User: The target is the enamine deaminase RidA from Alphaproteobacteria: MSSALIRLNPDTLPDTSDLGYSQISIAGPGRLAFVSGQVAIPADGGEVPASLEGQVAQVVENLGRALDALTATPQDIAQMRIYVRELDDAAMGIAMPPLTAFFQGARPSVTGIGVAALAAPDLRIEVEMVVHLPAENAT

The starting design is a minibinder of 67 residues: LRKISREEIERAAREVARRVYERRGDGEEVLVVSTHLHVSYSGSQVLAVALRLKDTGRRMKAELRID

Where does it sit on the target?

Advisor: The binder's third strand pairs with the target's backbone at Arg7, Asn9 and Asp11, while its first helix covers target Ile6, Leu8 and Ile26. A binder loop reaches target Gln104. These structures and every effect on binding are a model's predictions, presumably sensible but not measured.

User: Call the best design so far the template, and make each mutant from it. What does binder Tyr41 to Pro do?

Advisor: Tyr41 lies in that loop, against target Gln104. The edit is computed to be strongly favorable, and Pro41 enters the template. Proline keeps the Gln104 contact and adds target Gly105. Its ring restricts the backbone, which may hold the loop in a shape that fits this surface.

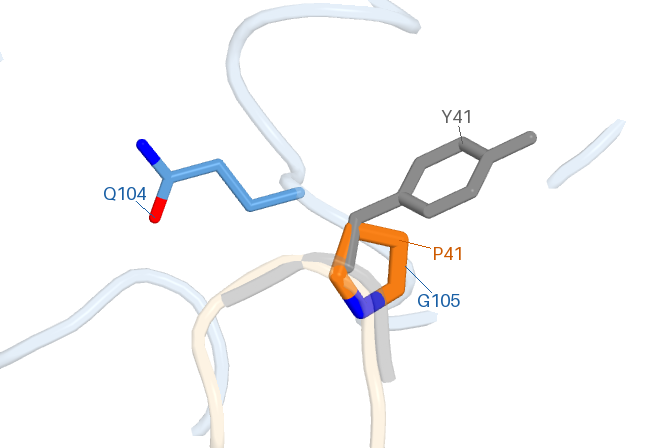
Binder Tyr41 to Pro near target Gln104 and Gly105, with the old side chain gray, the new one orange and target residues blue. Throughout, dashed lines are the polar contacts of just the one model drawn; the discussion ignores those that don't recur across predictions.

User: What about binder Ala62 to Phe?

Advisor: Ala62, in the third strand, only grazes target Ile6, Arg7 and Leu8. Phenylalanine is predicted to be very harmful, so alanine stays. The mutant cannot be placed reliably on the target, perhaps because a large ring has no room where the strands meet.

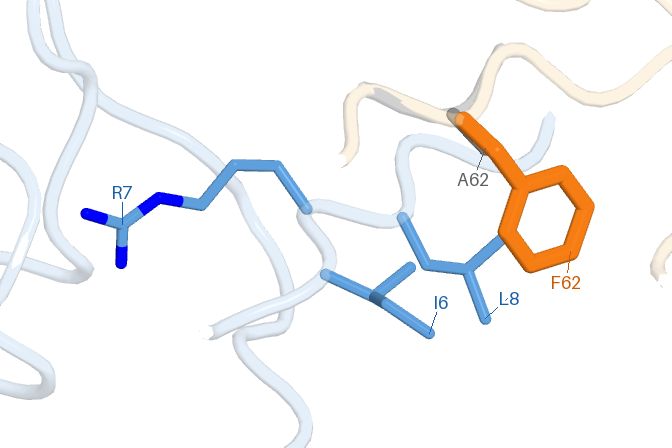
Binder Ala62 to Phe, with target Ile6, Arg7 and Leu8.

User: And its neighbor in the binder, Glu63 to Val?

Advisor: Glu63 pairs its backbone with target Arg7, rests against that residue and forms a salt bridge with target Arg107. This edit is computed to be highly unfavorable. Valine preserves the Arg7 contacts but loses the bridge. Elsewhere, binder Ser44, Lys61 and Leu64 lose target Gln75, Asp15 and Ser2, respectively. Valine generally suits strands, but that apparently cannot replace a negative charge beside these arginines.

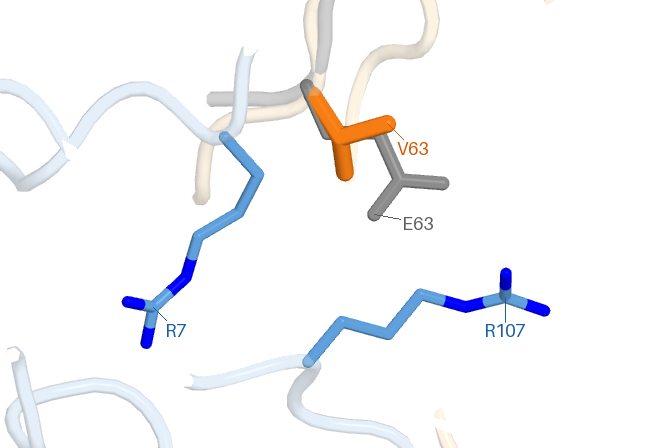
Binder Glu63 to Val, with target Arg7 and Arg107.

User: How does binder Arg59 to Lys fare?

Advisor: Arg59, also in the third strand, hydrogen bonds to target Asp11 through its backbone. Lysine is predicted to be harmless but no improvement, so the template keeps arginine. The bonds persist and lysine leans against Asp11, while binder Leu64 loses target Ser2. Backbone bonding probably makes the side chain less important here.

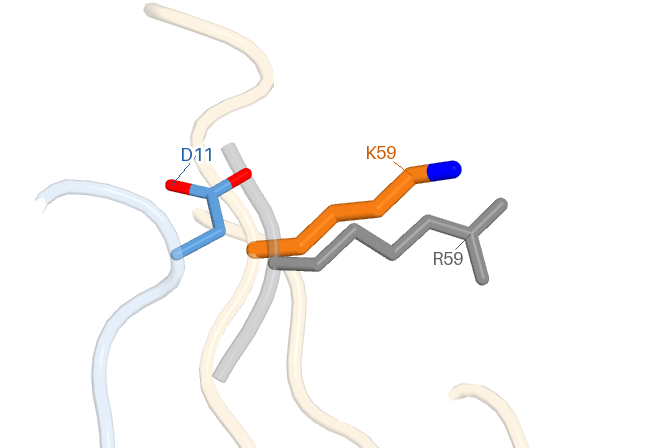
Binder Arg59 to Lys, beside target Asp11.

User: What about the same swap in the binder's helix, Arg19 to Lys?

Advisor: Arg19 hydrogen bonds to the backbone of target Ser2 and Ala4 and lies against target Ile6. Here the swap is predicted to be very harmful. Lysine touches Ser2 and Ile6 and still bonds to Ser2, but the Ala4 bond goes, and binder Leu64 parts from both Ser2 and Ala4. Arginine's broad guanidinium group can span several backbone oxygens, which likely secures the target's N-terminal stretch better than lysine's amine.

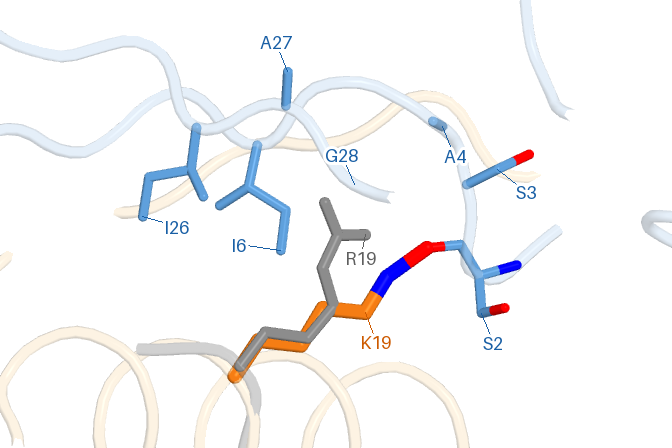
Binder Arg19 to Lys, with target residues including Ser2, Ala4, Ile6 and Ile26.

User: What happens with binder Arg65 to Glu?

Advisor: In the template, this third-strand arginine hydrogen bonds to target Thr73, touches Gln75 and forms a salt bridge with Asp76. Reversing its charge is computed to be unfavorable. Glu65 retains Gln75 and gains a backbone hydrogen bond to target Ser2, but the Thr73 bond and the bridge disappear, as does binder Ser44's contact with Gln75. Its negative charge now sits near Asp76, so repulsion plausibly adds to the cost.

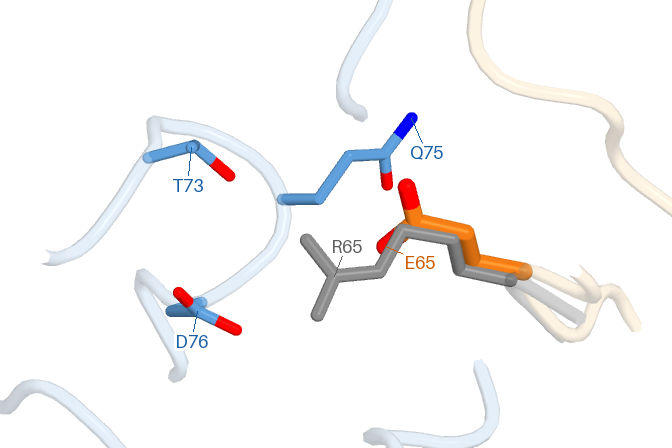
Binder Arg65 to Glu, with target Thr73, Gln75 and Asp76.

User: And binder Val16 to Phe?

Advisor: Val16 sits on the helix, in contact with target Ile6. Phenylalanine is computed to be strongly unfavorable, and no dependable bound arrangement emerges. Both side chains are hydrophobic, so the likely problem is bulk that keeps the helix from settling onto the target.

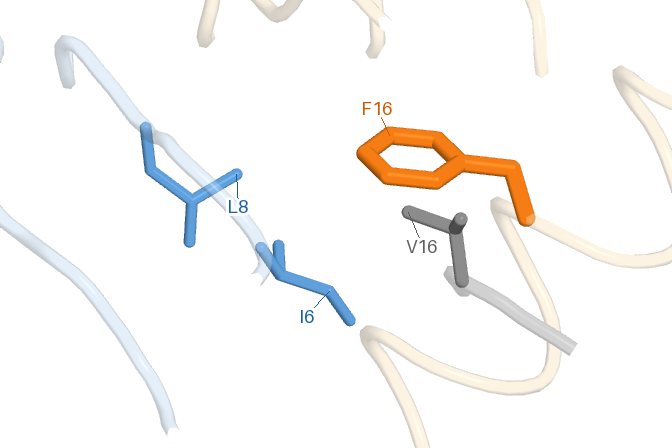
Binder Val16 to Phe, with target Ile6 and Leu8.

User: What does binder Leu51 to Phe do?

Advisor: Leu51, in the second strand, just brushes target Leu8. The edit is predicted to be very harmful, and leucine stays. The ring makes fuller contact with Leu8, and binder Leu64 and Arg65 gain target Ile6 and Ala4, respectively. However, binder Lys61 loses its salt bridge to target Asp15, Arg65 its hydrogen bond to target Thr73, and Ser44 its contact with target Gln75. The added bulk may shift the binder, gaining local packing at the expense of polar contacts farther away.

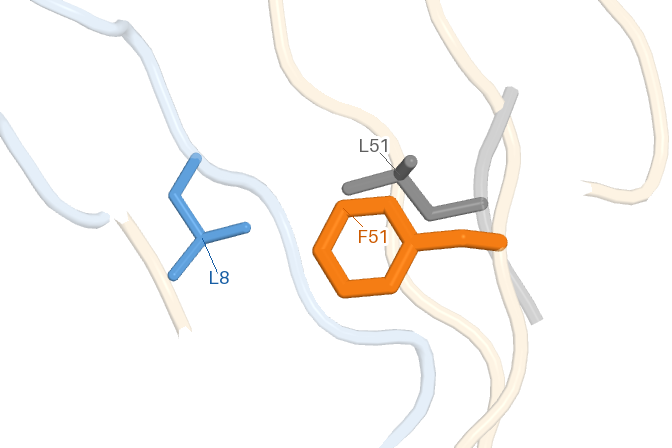
Binder Leu51 to Phe, beside target Leu8.

User: How about binder Arg23 to Ala?

Advisor: Arg23 extends from the helix to target Ile26. Alanine is predicted to be helpful, and it joins Pro41 in the template. It still touches Ile26, although binder Ser44 loses target Gln75. No new contact explains the gain. Possibly a methyl group serves this hydrophobic spot without the cost of confining a long, charged chain.

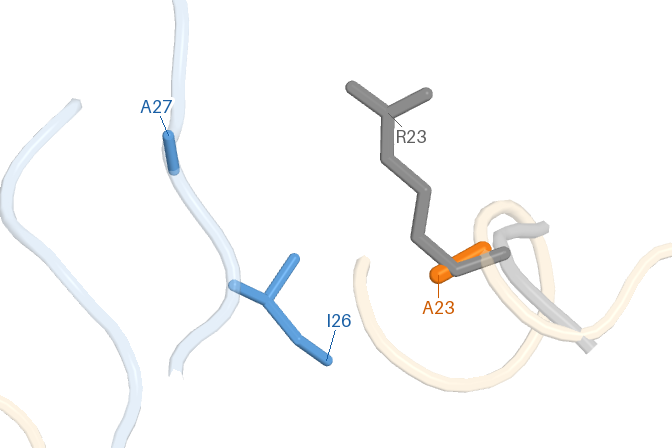
Binder Arg23 to Ala, with target Ile26 and Ala27.

User: What follows from binder Arg59 to Glu?

Advisor: In this template, Arg59 rests against target Asp11 as well as bonding to it through the backbone. The edit is computed to be neutral and is not carried forward. Glutamate gives up the packing but keeps the hydrogen bonds, which suggests that charge matters little here, even next to an aspartate.

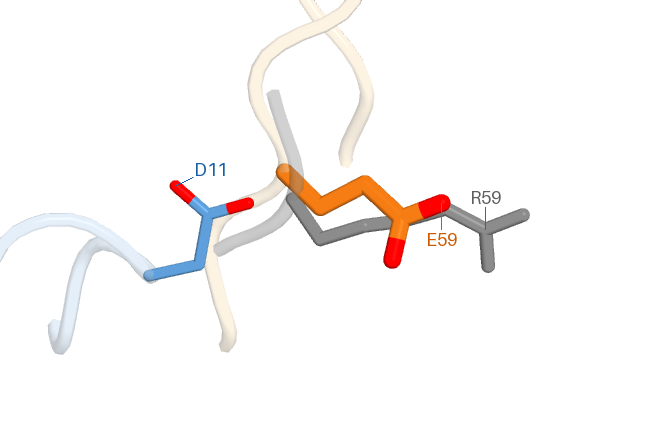
Binder Arg59 to Glu, beside target Asp11.

User: And binder Arg19 to Glu?

Advisor: Arg19 now bonds to the backbone of target Ile26 as well as Ser2 and Ala4, and still touches Ile6. Glutamate is predicted to be harmful. Only the Ile6 contact survives. A carboxylate cannot donate hydrogen bonds to backbone oxygens, which probably accounts for the decline.

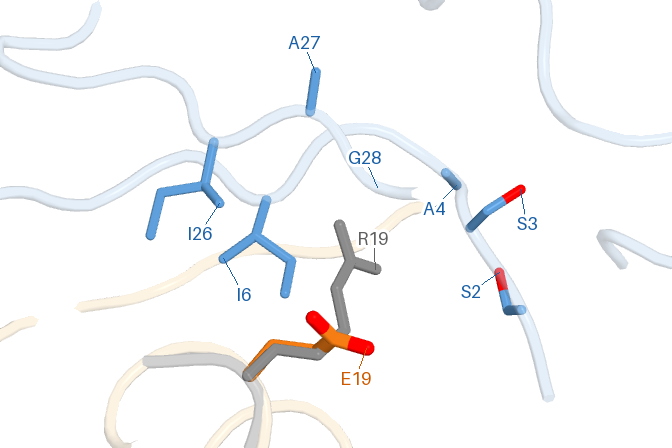
Binder Arg19 to Glu, with target residues including Ser2, Ala4, Ile6 and Ile26.

User: What does binder Arg59 to Lys do with Ala23 in place?

Advisor: Arg59 starts with its backbone bonds and packing at target Asp11. Once again lysine is predicted to be harmless, leaving the template unchanged. It reproduces all those contacts, so the two residues seem interchangeable here.

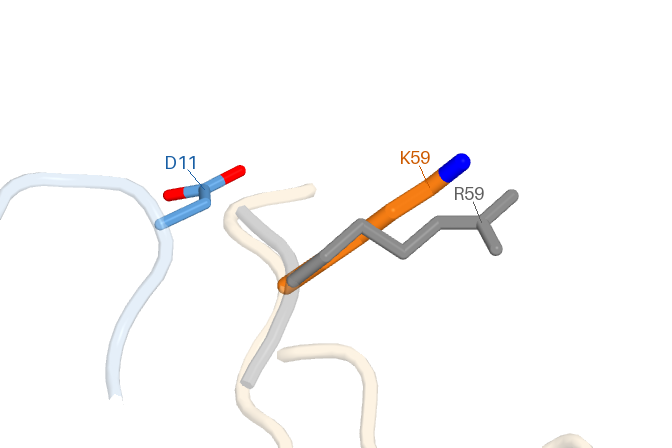
Binder Arg59 to Lys, shown with target Asp11.

User: What about binder Ala62 to His?

Advisor: Ala62 has only glancing contact with target Ile6, Arg7 and Leu8. Histidine is computed to be highly unfavorable, and the binder's placement becomes uncertain. A polar ring fares as poorly as the nonpolar one, which points to size. Light contact need not mean there is space to fill.

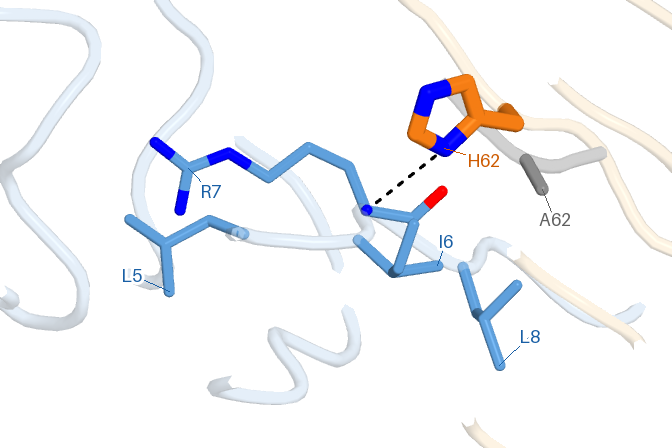
Binder Ala62 to His, with target Leu5, Ile6, Arg7 and Leu8.

User: How does binder Met60 to Thr fare?

Advisor: From the third strand, Met60 lies across target Leu8 and Pro10. The edit is predicted to be harmful, so methionine remains. Threonine touches the same residues, so the contacts alone do not explain this. A longer, flexible, nonpolar chain may cover the patch more completely.

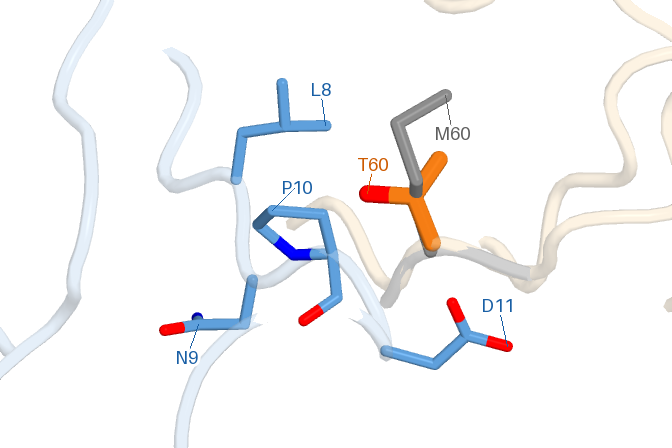
Binder Met60 to Thr, with target Leu8, Asn9, Pro10 and Asp11.

User: And binder Val16 to Arg?

Advisor: Val16 makes the helix's hydrophobic contact with target Ile6. Arginine there is predicted to be severely harmful, and the model finds no convincing way to seat the mutant. Together with phenylalanine, this suggests a tight space, where burying a charge could be a further penalty.

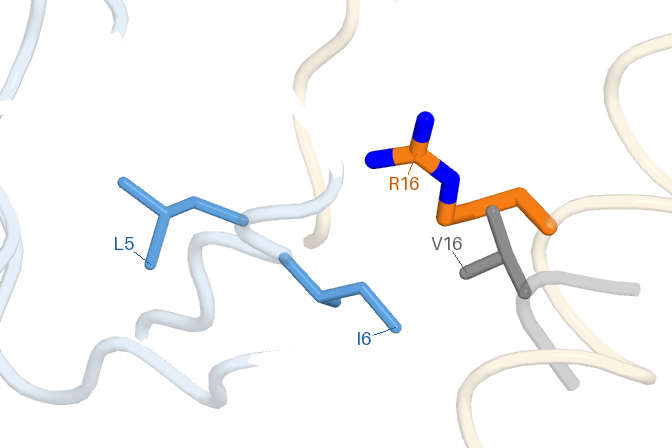
Binder Val16 to Arg, with target Leu5 and Ile6.

User: What happens with binder Ser40 to Val?

Advisor: Ser40, in the first strand just before Pro41, skims target Gln75 and Gln104. Valine is computed to be favorable and becomes part of the template. It settles against target Gly105, while binder Ser42 gains a backbone-to-backbone hydrogen bond with Gln104 and binder Arg19 picks up target Ser3. The branched side chain may steady the strand's end and align the loop for that bond.

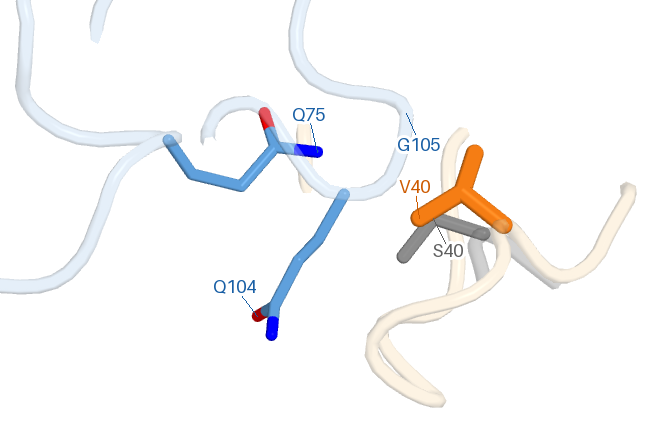
Binder Ser40 to Val, with target Gln75, Gln104 and Gly105.

User: What about binder Arg59 to Ile?

Advisor: Arg59 still touches target Asp11 and bonds to it through the backbone. This edit is computed to make little difference, so arginine stays. Isoleucine keeps both the bonds and the packing, so neither appears to need a charged side chain.

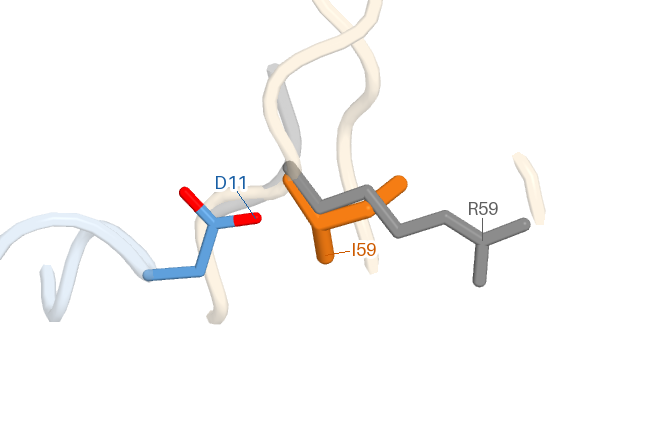
Binder Arg59 to Ile, beside target Asp11.

User: And binder Arg59 to Tyr?

Advisor: Arg59 has the same contacts with target Asp11 as before. Tyrosine is predicted to be harmless, with no gain to carry forward. The packing goes and the backbone bonds remain, again implying that the main chain does the work.

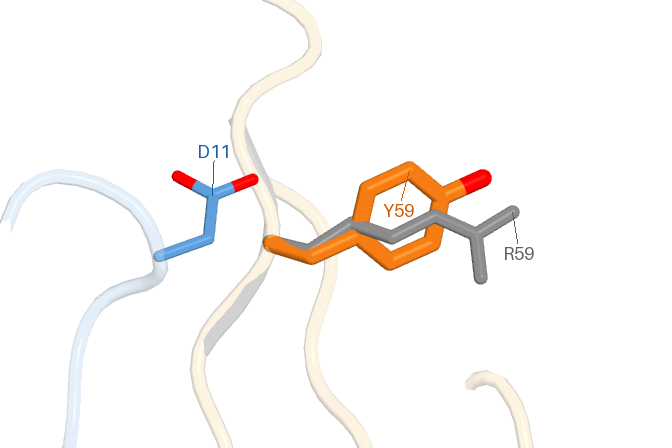
Binder Arg59 to Tyr, beside target Asp11.

User: Which design is best overall?

Advisor: It is the template carrying Tyr41 to Pro, Arg23 to Ala and Ser40 to Val. The combination is computed to be far more favorable than the start, and its interface is predicted with confidence.

Its sequence is: LRKISREEIERAAREVARRVYEARGDGEEVLVVSTHLHVVPSGSQVLAVALRLKDTGRRMKAELRID

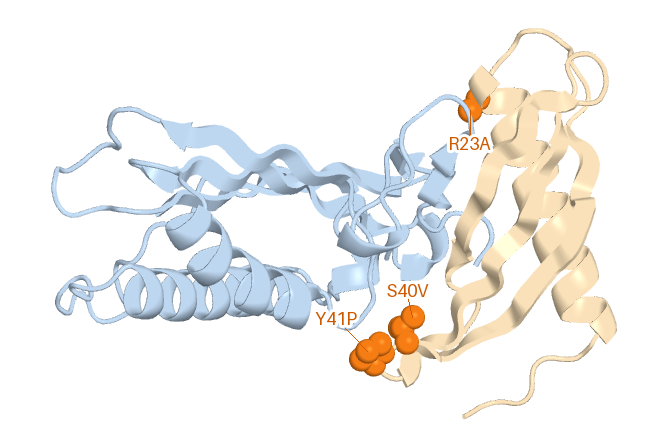
The whole final complex, with the target pale blue, the binder pale orange and the side chains that differ from the start as orange spheres.

User: What does this target want from a binder?

Advisor: The predictions favor a strand whose positions 59, 61 and 63 pair with the backbone of target Asp11, Asn9 and Arg7. Binder position 59 accepts varied side chains, but its neighbor prefers methionine over threonine at 60, against target Leu8 and Pro10. Small alanine is favored at binder 62, glutamate at 63 near the target's arginines, and arginine at 65 beside target Thr73 and Asp76.

On the binder's helix, they favor compact Val16 against target Ile6, Arg19 bonding to the target's N-terminal backbone, and small Ala23 at target Ile26. Binder Val20 covers target Leu8, though no mutant tests it. Near target Gln104 and Gly105, the preference is for the conformationally restricted, nonpolar binder residues Val40 and Pro41.

In the binder, the predictions argue against added bulk at 16, 51 and 62, removing the negative charge at 63, reversing the charge at 65, and replacing Arg19, even with lysine.